# Designing a minibinder for a Halobacteriales acetyltransferase

The target is a GNAT family acetyltransferase from Halobacteriales, or possibly one domain of it.

Target sequence: MTTVRSATPGEYPAVRSILNAAMLTVPSGLLARGSVLVACDDDRILGGLVLVGDSIEAVAVRPGRRGQGLGTALIERAAARRPRLRAGFDPSVRPFYDSLGFDITCDDGRCEGVLDAG

The binder has 78 residues and meets the target with two helices and the loop between them.

Starting design: SKKLKKILRNLIDDMLDLIMNKYREKNKGKPKKHQVFFASEDKEEDEKFTIKIFKSLSKEDQKKIIDKIIEKAKKALQ

In silico complex, binder last:
């Protein structure tokens, strides 16, 4: 059974490994100053999302588990906790954020999305 | 058995993660700058890409990854 919940600090290394495998930049201390969500199958972490304020600073799913709605579930759980979500992303992944209802503005090869939960 | 299938699926996850983390280590100067998720991407394409990366690694790195997966498999099957 797949669930989405807050990560414990002991789970941060697993989350960082998944984010690194997605080739995301993860500054030292990012997880500690943010709120971290995980998508799990039982106790096995399959994906993670890092929020700092209203900003999604990172979100990724294990390579073998993509295309199964886990990223959507992570974003939807974050949206339930915040009146507004913001994300900066490369245009190549715009369709993912479009499908979730973000209002997207792209300029000079960079995109920013805003989702008002409210 | 359902238990054995779950163990194998977890080992595959671990192997794919090790491959991608090694690739990142070798390409440190070029991570993507986006806060991006791959939820809607083709799973088959992700797996093909990862296998291609594994084949491009040195034989030493390939052996290190395989040895780690064998060790994880031994622990999981005990």
């Amino acid at each position: 059974m797949t669930t989405v919940r807050s990560a414990t600090p002991g789970e941060y290394p697993a989350v960082r490994s998944i984010l690194n495998a997605a080739m995301l930049t993860v500054p030292s201390g990012l997880l500690a100053r943010g709120s971290v969500l995980v998508a799990c199958d039982d106790d096995r972490i399959l994906g993670g999302l890092v929020l700092v304020g209203d900003s999604i600073e990172a979100v990724a799913v294990r390579p073998g588990r993509r295309g199964q709605g886990l990223g959507t579930a992570l974003i939807e759980r974050a949206a339930a906790r915040r009146p507004r979500l913001r994300a900066g992303f490369d245009p190549s992944v715009r369709p993912f954020y479009d499908s979730l209802g973000f209002d997207i503005t792209c300029d000079d090869g960079r995109c920013e999305g805003v989702l008002d939960a409210g | 058995s359902k238990k054995l299938k779950k163990i194998l699926r977890n080992l595959i996850d671990d192997m794919l993660d090790l491959i991608m983390n090694k690739y990142r280590e070798k390409n440190k100067g070029k991570p993507k700058k986006h806060q991006v998720f791959f939820a809607s991407e083709d799973k088959e394409e992700d797996e093909k890409f990862t296998i291609k990366i594994f084949k491009s690694l040195s034989k030493e790195d390939q052996k290190k990854i395989i040895d780690k997966i064998i060790e994880k498999a031994k622990k999981a099957l005990q």

The site includes a helix and loop running from target Ser17 to Thr25, strand residues including target Ile56 to Val59, and a charged patch of target Asp42, Arg44, Arg62, Arg65 and Arg66. All structures and outcomes here come from computer predictions, not measurements.

Each trial changes the running best, initially the starting design. Residues belong to the binder unless marked as the target's.

## The binder's helices and connecting loop

Trial 1 makes D17A, V36L and S40N. Asp17 grazes target Ile18, Ala21 and Arg62, Val36 brushes several hydrophobic target residues, and Ser40 has no lasting partner. Does the binder become less sticky?

Result: No, it is predicted to be about equally sticky, so the starting design stays. Ala17 only grazes target Arg62, and Leu36 rests against target Ser92. Asn10 and Asn21 lose hydrogen bonds without evident net cost.

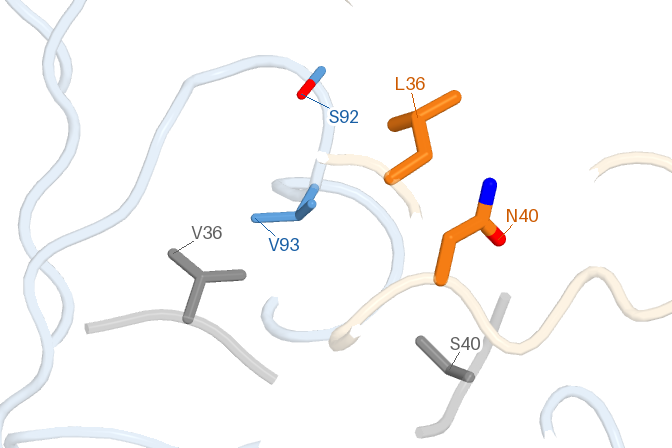
V36L and S40N near target Ser92 and Val93, with the old binder laid onto the new pose, old side chains gray, new ones orange and target residues blue. Only one of the repeated predictions is pictured each time, with dashes for its possible hydrogen bonds; some don't hold up in repeat predictions, and the text doesn't count them.

Trial 2 combines D17E, V36L and D46A. Asp17 and Val36 touch the target lightly, while Asp46, in the second helix, forms a salt bridge with target Arg66. Is binding diminished?

Result: No, predicted binding is enhanced, and all three changes enter the running best. Glu17 forms a salt bridge with target Arg62 and a hydrogen bond to target Ser17. Ala46 nestles against target Pro63 and Arg66, Leu36 skims target Asp90, and Asn10 gains a hydrogen bond to target Arg65. Glutamate's extra carbon plausibly supplies reach that aspartate lacks, though no change is tested alone.

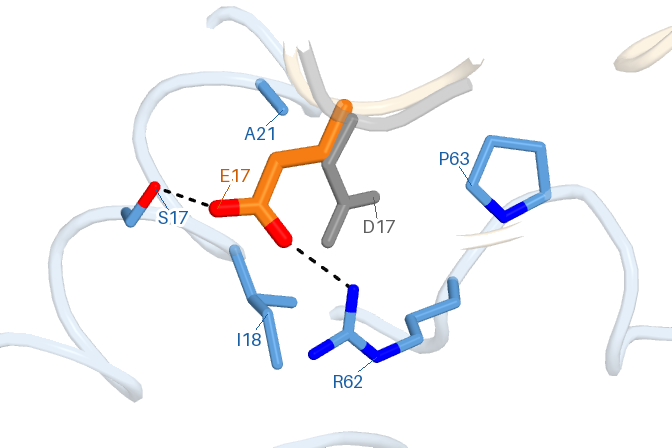
D17E beside target Ser17, Ile18, Ala21 and Arg62.

Trial 3 makes I12V, R24N and H34Y. Ile12 has no stable contact. Arg24 hydrogen-bonds to the backbone of target Asn20 and Leu24 and, like His34, lies against target Met23. Do these changes make the binder stick better?

Result: No, predicted binding is worse, and they are dropped. Asn24 keeps the bond to target Asn20 but loses that to target Leu24, while Tyr34 makes only glancing contacts. Asparagine may be too short to span both backbone sites.

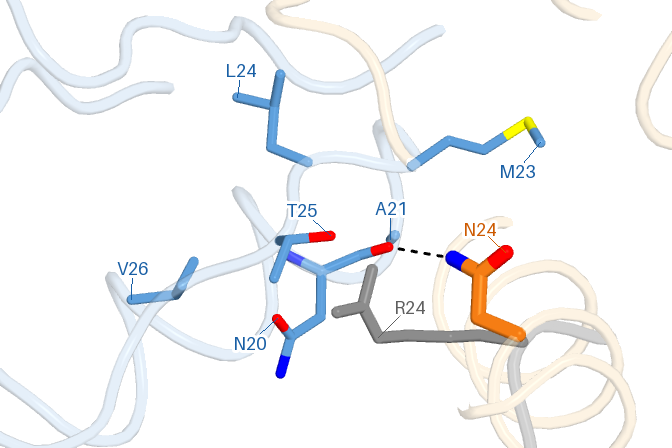
R24N beside target Asn20, Met23 and Leu24.

## Around the target's charged patch

Trial 4 brings D14Q, F38S and A39I. Asp14 forms a salt bridge with target Arg44. Phe38 meets target Arg66 through packing and a backbone hydrogen bond, and Ala39 grazes target Phe96. Does the binder become less sticky?

Result: Yes, it is predicted to be far less sticky, and the running best stands. The variant cannot be placed reliably on the target, so its contacts are unknown. Removing a negative charge that faces an arginine is one plausible cause.

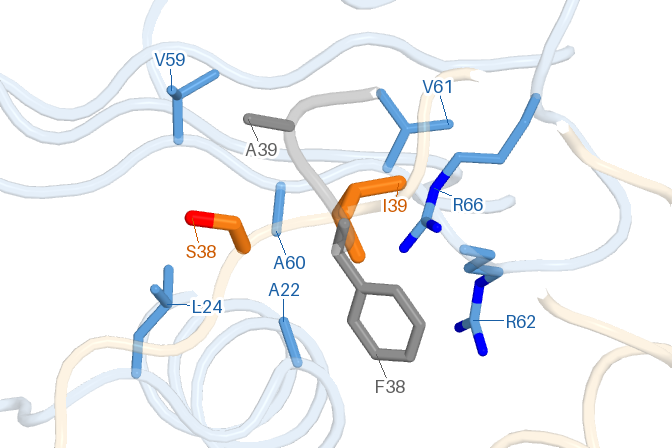
F38S and A39I, laid onto the earlier design's pose, near target Val59, Arg62 and Arg66.

Trial 5 makes K6L, Q35R and A46F. Lys6 forms a salt bridge with target Asp42, Gln35 brushes target Met23 and Thr25, and Ala46 sits against target Pro63 and Arg66. Is binding diminished?

Result: Yes, computed binding is greatly diminished, and nothing is kept. Leu6 and Arg35 find no steady partner, Phe46 retains only target Pro63, and Asn10, Glu41 and Lys43 lose contacts. The missing salt bridge, added bulk at position 46, or both could be responsible.

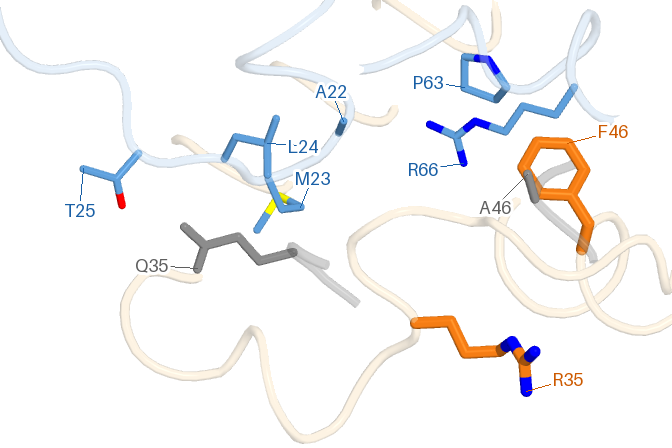
A46F and Q35R with target Met23, Thr25, Pro63 and Arg66.

Trial 6 combines R9E, D42P and E47R. Arg9 lies near the like charge of target Arg65, the binder's Asp42 has no regular partner, and Glu47 rests on target Gly64. Does this variant stick better?

Result: No, modelled binding is far worse, so it is set aside. Glu9 merely skims target Arg65, Pro42 grazes target Arg66 and Gly67, and Arg47 loses contact. Proline may constrain the loop, or Arg47 may suit this positive surface poorly, but the contacts do not settle it.

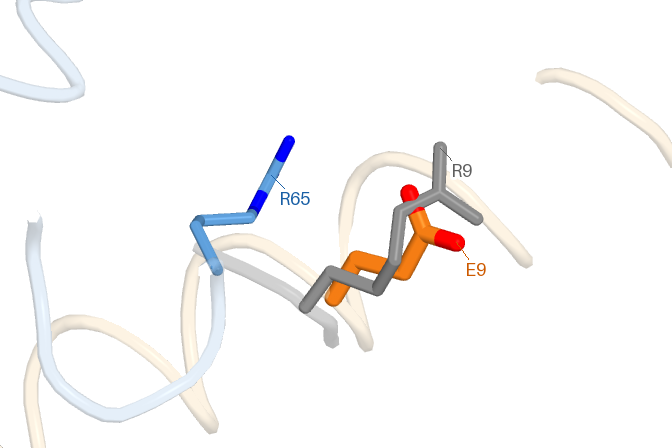
R9E beside target Arg65.

Trial 7 makes N10H, F37Y and E41D. Asn10 hydrogen-bonds with target Arg44 and Arg65, Phe37 brushes target Arg66, and Glu41 pairs backbone to backbone with target Gly67. Does the binder become less sticky?

Result: No, predicted stickiness is about equal, and the running best stays. His10 keeps the bond with target Arg44 only. Tyr37 leans on target Ala22 and Arg66, and Asp41 adds a side-chain bond to target Gly67. Gains and losses may cancel.

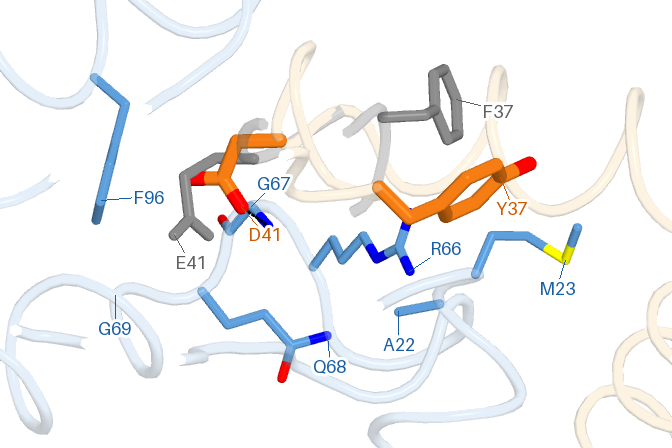
F37Y and E41D near target Ala22, Arg66 and Gly67.

Trial 8 brings D14S, E17W and F38H. Asp14 and Glu17 form salt bridges with target Arg44 and Arg62 respectively, and Phe38 contacts target Arg66. Is binding diminished?

Result: Yes, predicted binding falls sharply, and the changes are discarded. No dependable bound arrangement emerges. As in trial 4, Asp14 and Phe38 are replaced together, so their effects cannot be separated, but losing acids opposite arginines probably contributes.

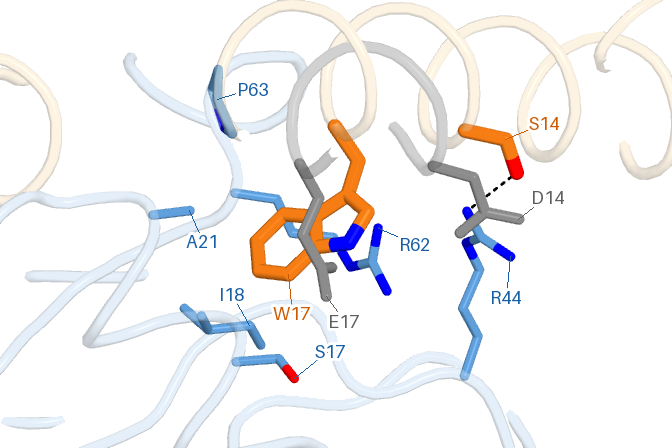
E17W and D14S with target Ser17, Arg44 and Arg62.

## Along the binder's first helix

Trial 9 makes R24H, Q35Y and F37A. Arg24 bonds to the backbone of target Asn20 and Leu24, Gln35 grazes target Met23 and Thr25, and Phe37 skims target Arg66. Does the binder stick better?

Result: No, computed binding stays roughly where it was, and nothing is carried forward. His24 preserves the packing and the bond to target Leu24, Tyr35 rests on that same leucine, and Ala37 makes faint contacts. Compared with trial 3, this hints that target Leu24 is the more useful backbone partner.

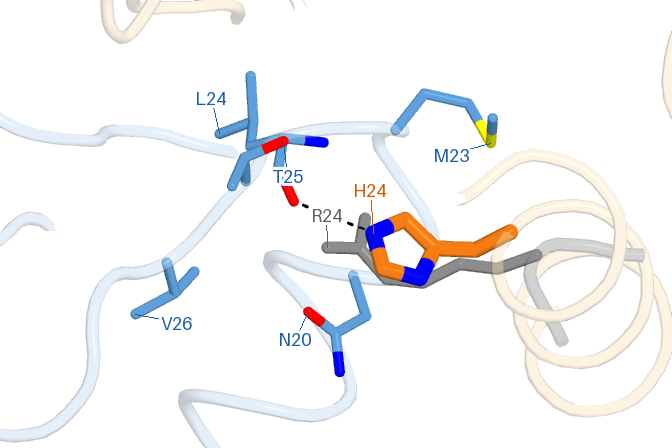
R24H beside target Asn20, Met23 and Leu24.

Trial 10 combines D13Q, Q35F and K43S. Asp13 forms a salt bridge with target Arg65, Gln35 touches the target lightly, and Lys43 lies along target Gly64 and Arg66. Does the binder become less sticky?

Result: Yes, it is modelled as much less sticky, so the running best holds. Gln13 trades the salt bridge for a hydrogen bond to target Arg44, while Phe35 and Ser43 lack stable contacts. A neutral amide may be a poor substitute for an acid here, though losing Lys43 could also matter.

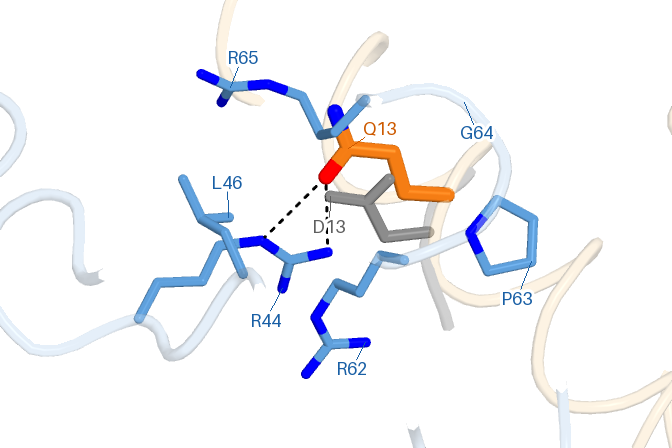
D13Q among target Arg44, Arg62, Gly64 and Arg65.

Trial 11 makes K6L, R24K and A46I. Lys6 pairs with target Asp42, Arg24 bonds to target Asn20 and Leu24, and Ala46 meets target Pro63 and Arg66. Is binding diminished?

Result: Yes, predicted binding is greatly diminished, and the variant is dropped. Lys24 and Ile46 keep the same partners, but Leu6 has none. Asn10, Glu41 and Lys43 lose the same contacts as in trial 5. Both trials remove Lys6 and enlarge residue 46, so either remains a suspect.

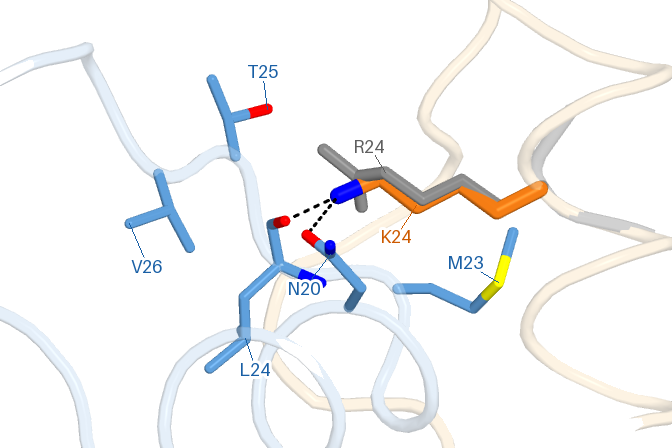
R24K beside target Asn20, Met23 and Leu24.

Trial 12 brings N21L, P31V and S40T. Asn21 hydrogen-bonds to target Ser17 and touches target Ala21, Pro31 has no lasting partner, and Ser40 grazes target Arg66. Does the binder stick better?

Result: Yes, predicted binding improves, and this becomes the running best. Leu21 lies against target Asn20 and Ala21, Val31 covers target Met23, Leu24 and Thr25, and Thr40 has no steady contact. Neighbouring Lys32 gains backbone hydrogen bonds with target Met23 and Thr25. Replacing proline may let the loop settle along this stretch, although Leu21 could share the credit.

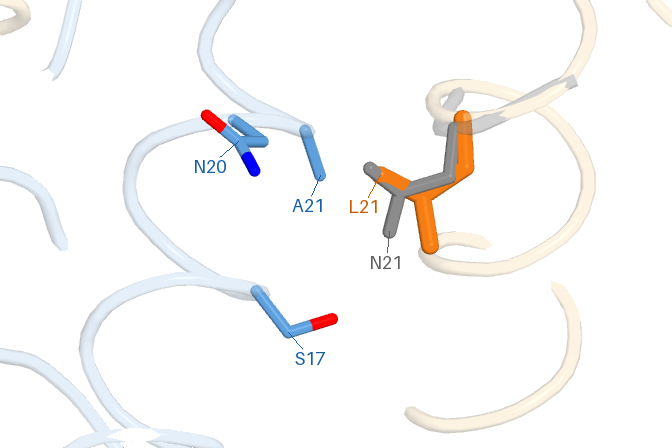
N21L beside target Ser17, Asn20 and Ala21.

## The binder's loop and the surface around target Met23

Trial 13 makes F38L, A39Q and D42N. Phe38 now only brushes target Val59, Arg66 and Val93, while the binder's Ala39 and Asp42 lack regular partners. Does the binder become less sticky?

Result: No, it is expected to be about as sticky, and the running best stays. Leu38 and Gln39 skim target Arg66, and Asn42 remains unengaged. These side chains seem to contribute little.

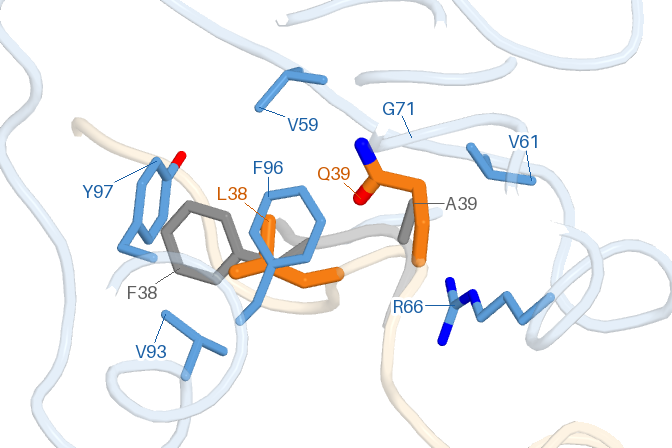
F38L and A39Q near target Val59, Arg66 and Val93.

Trial 14 combines F37K, A39Q and T40K. Phe37 rests on target Arg66, while Ala39 and Thr40 have no stable contact. Is binding diminished?

Result: No, modelled binding is essentially unchanged, and the changes are not kept. Lys37 lies against target Val93, Gln39 grazes it, and Lys40 finds no partner. This part of the loop appears to accept quite different chemistry.

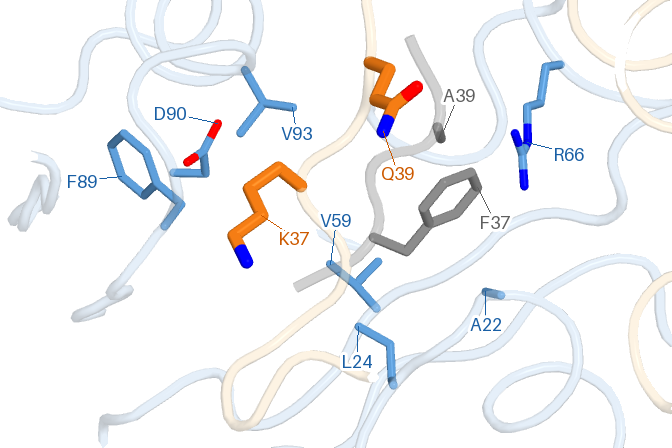
F37K and A39Q near target Arg66, Asp90 and Val93.

Trial 15 makes L21M, R24Q and V31T. Leu21 touches target Asn20 and Ala21, Arg24 bonds to the backbone of target Asn20 and Leu24, and Val31 covers target Met23 to Thr25. Does the binder stick better?

Result: No, predicted binding is worse, so the running best stands. Met21 keeps its partners, but Gln24 loses the backbone bonds. Thr31 hydrogen-bonds to target Thr25 yet gives up target Leu24. A looser hold on that leucine is a likely explanation.

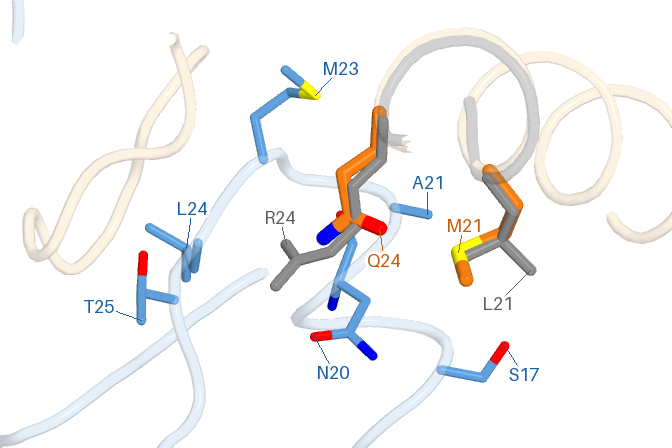
R24Q and L21M beside target Asn20, Ala21, Met23 and Leu24.

Trial 16 brings K6R, R9D and F38Q. Lys6 pairs with target Asp42, Arg9 lies against target Arg65, and Phe38 makes glancing contacts. Does the binder become less sticky?

Result: No, computed stickiness is about the same, and nothing is adopted. Arg6 preserves the salt bridge, Asp9 grazes target Arg65, and Gln38 leans on target Arg66. Positive charge may be what counts at position 6. An acid is tolerated at position 9, which suggests that the loss in trial 6 comes from its other changes.

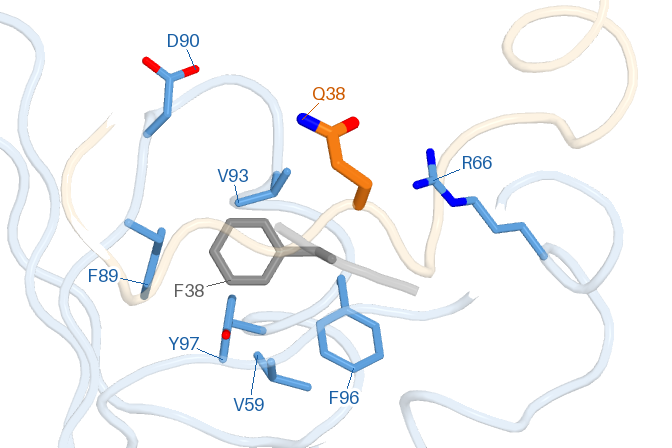
F38Q near target Val59, Arg66 and Val93.

Trial 17 makes M20L, R24L and Q35L. Met20 sits against target Ala21 and Met23, Arg24 bonds to the target backbone, and Gln35 brushes target Leu24, Gly88 and Arg110. Is binding diminished?

Result: Yes, predicted binding is diminished, and the variant is dropped. Leu20 adds contact with target Pro63 and Leu35 meets target Asp90, but the binder shifts, and Val31 and Lys32 lose contacts. The binder's Leu24 still packs, yet its side chain cannot hydrogen-bond, which may explain the slip.

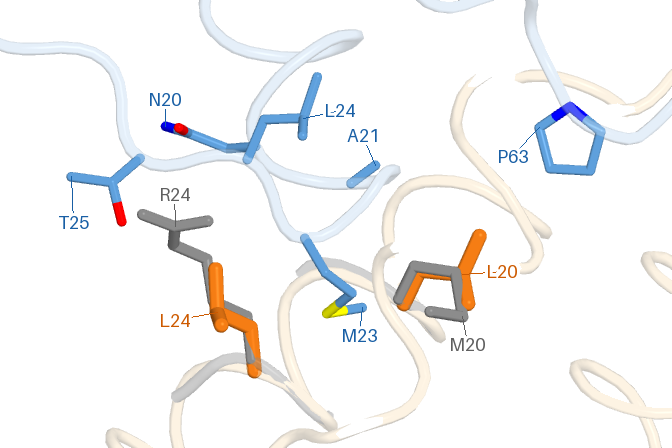
R24L and M20L with target Asn20, Ala21, Met23 and Pro63.

## The whole interface

The best design comes from trial 12. It carries D17E, N21L, P31V, V36L, S40T and D46A, and is predicted to bind far better than the start, with a confidently modelled interface.

Final design: SKKLKKILRNLIDDMLELIMLKYREKNKGKVKKHQLFFATEDKEEAEKFTIKIFKSLSKEDQKKIIDKIIEKAKKALQ

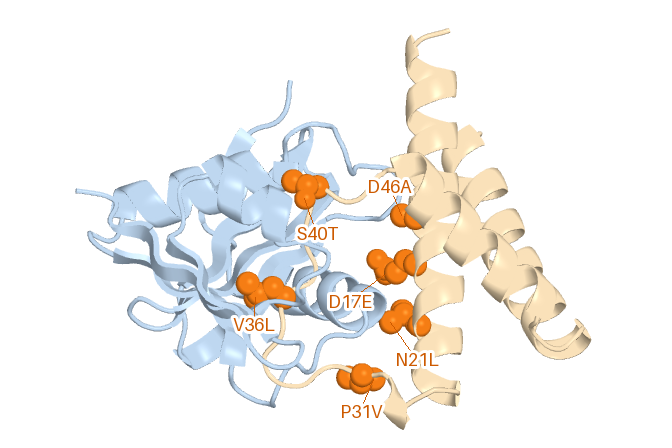
The final complex, with the target pale blue, the binder pale orange and side chains that differ from the start as orange spheres.

What does this target want? Because the changes come in groups, each preference is an inference. The predictions favor acids along the first helix, with Asp13, Asp14 and Glu17 facing target Arg65, Arg44 and Arg62 respectively, plus lysine or arginine at position 6 opposite target Asp42.

Along target Asn20 to Thr25, they favor nonpolar packing from Met20, Leu21 and Val31, backbone pairing from Lys32, and a hydrogen-bond donor at position 24, such as arginine or histidine, that reaches the backbone of target Leu24. In the final model, Leu36 lies against the target's strands and small Ala46 fits beside target Pro63 and Arg66. Positions 37 to 40 tolerate several substitutions in that design.

The predictions disfavor variants that neutralize the first helix's salt bridges, put asparagine, glutamine or leucine at position 24, enlarge residue 46, or give up the second helix's contacts with target Gly64.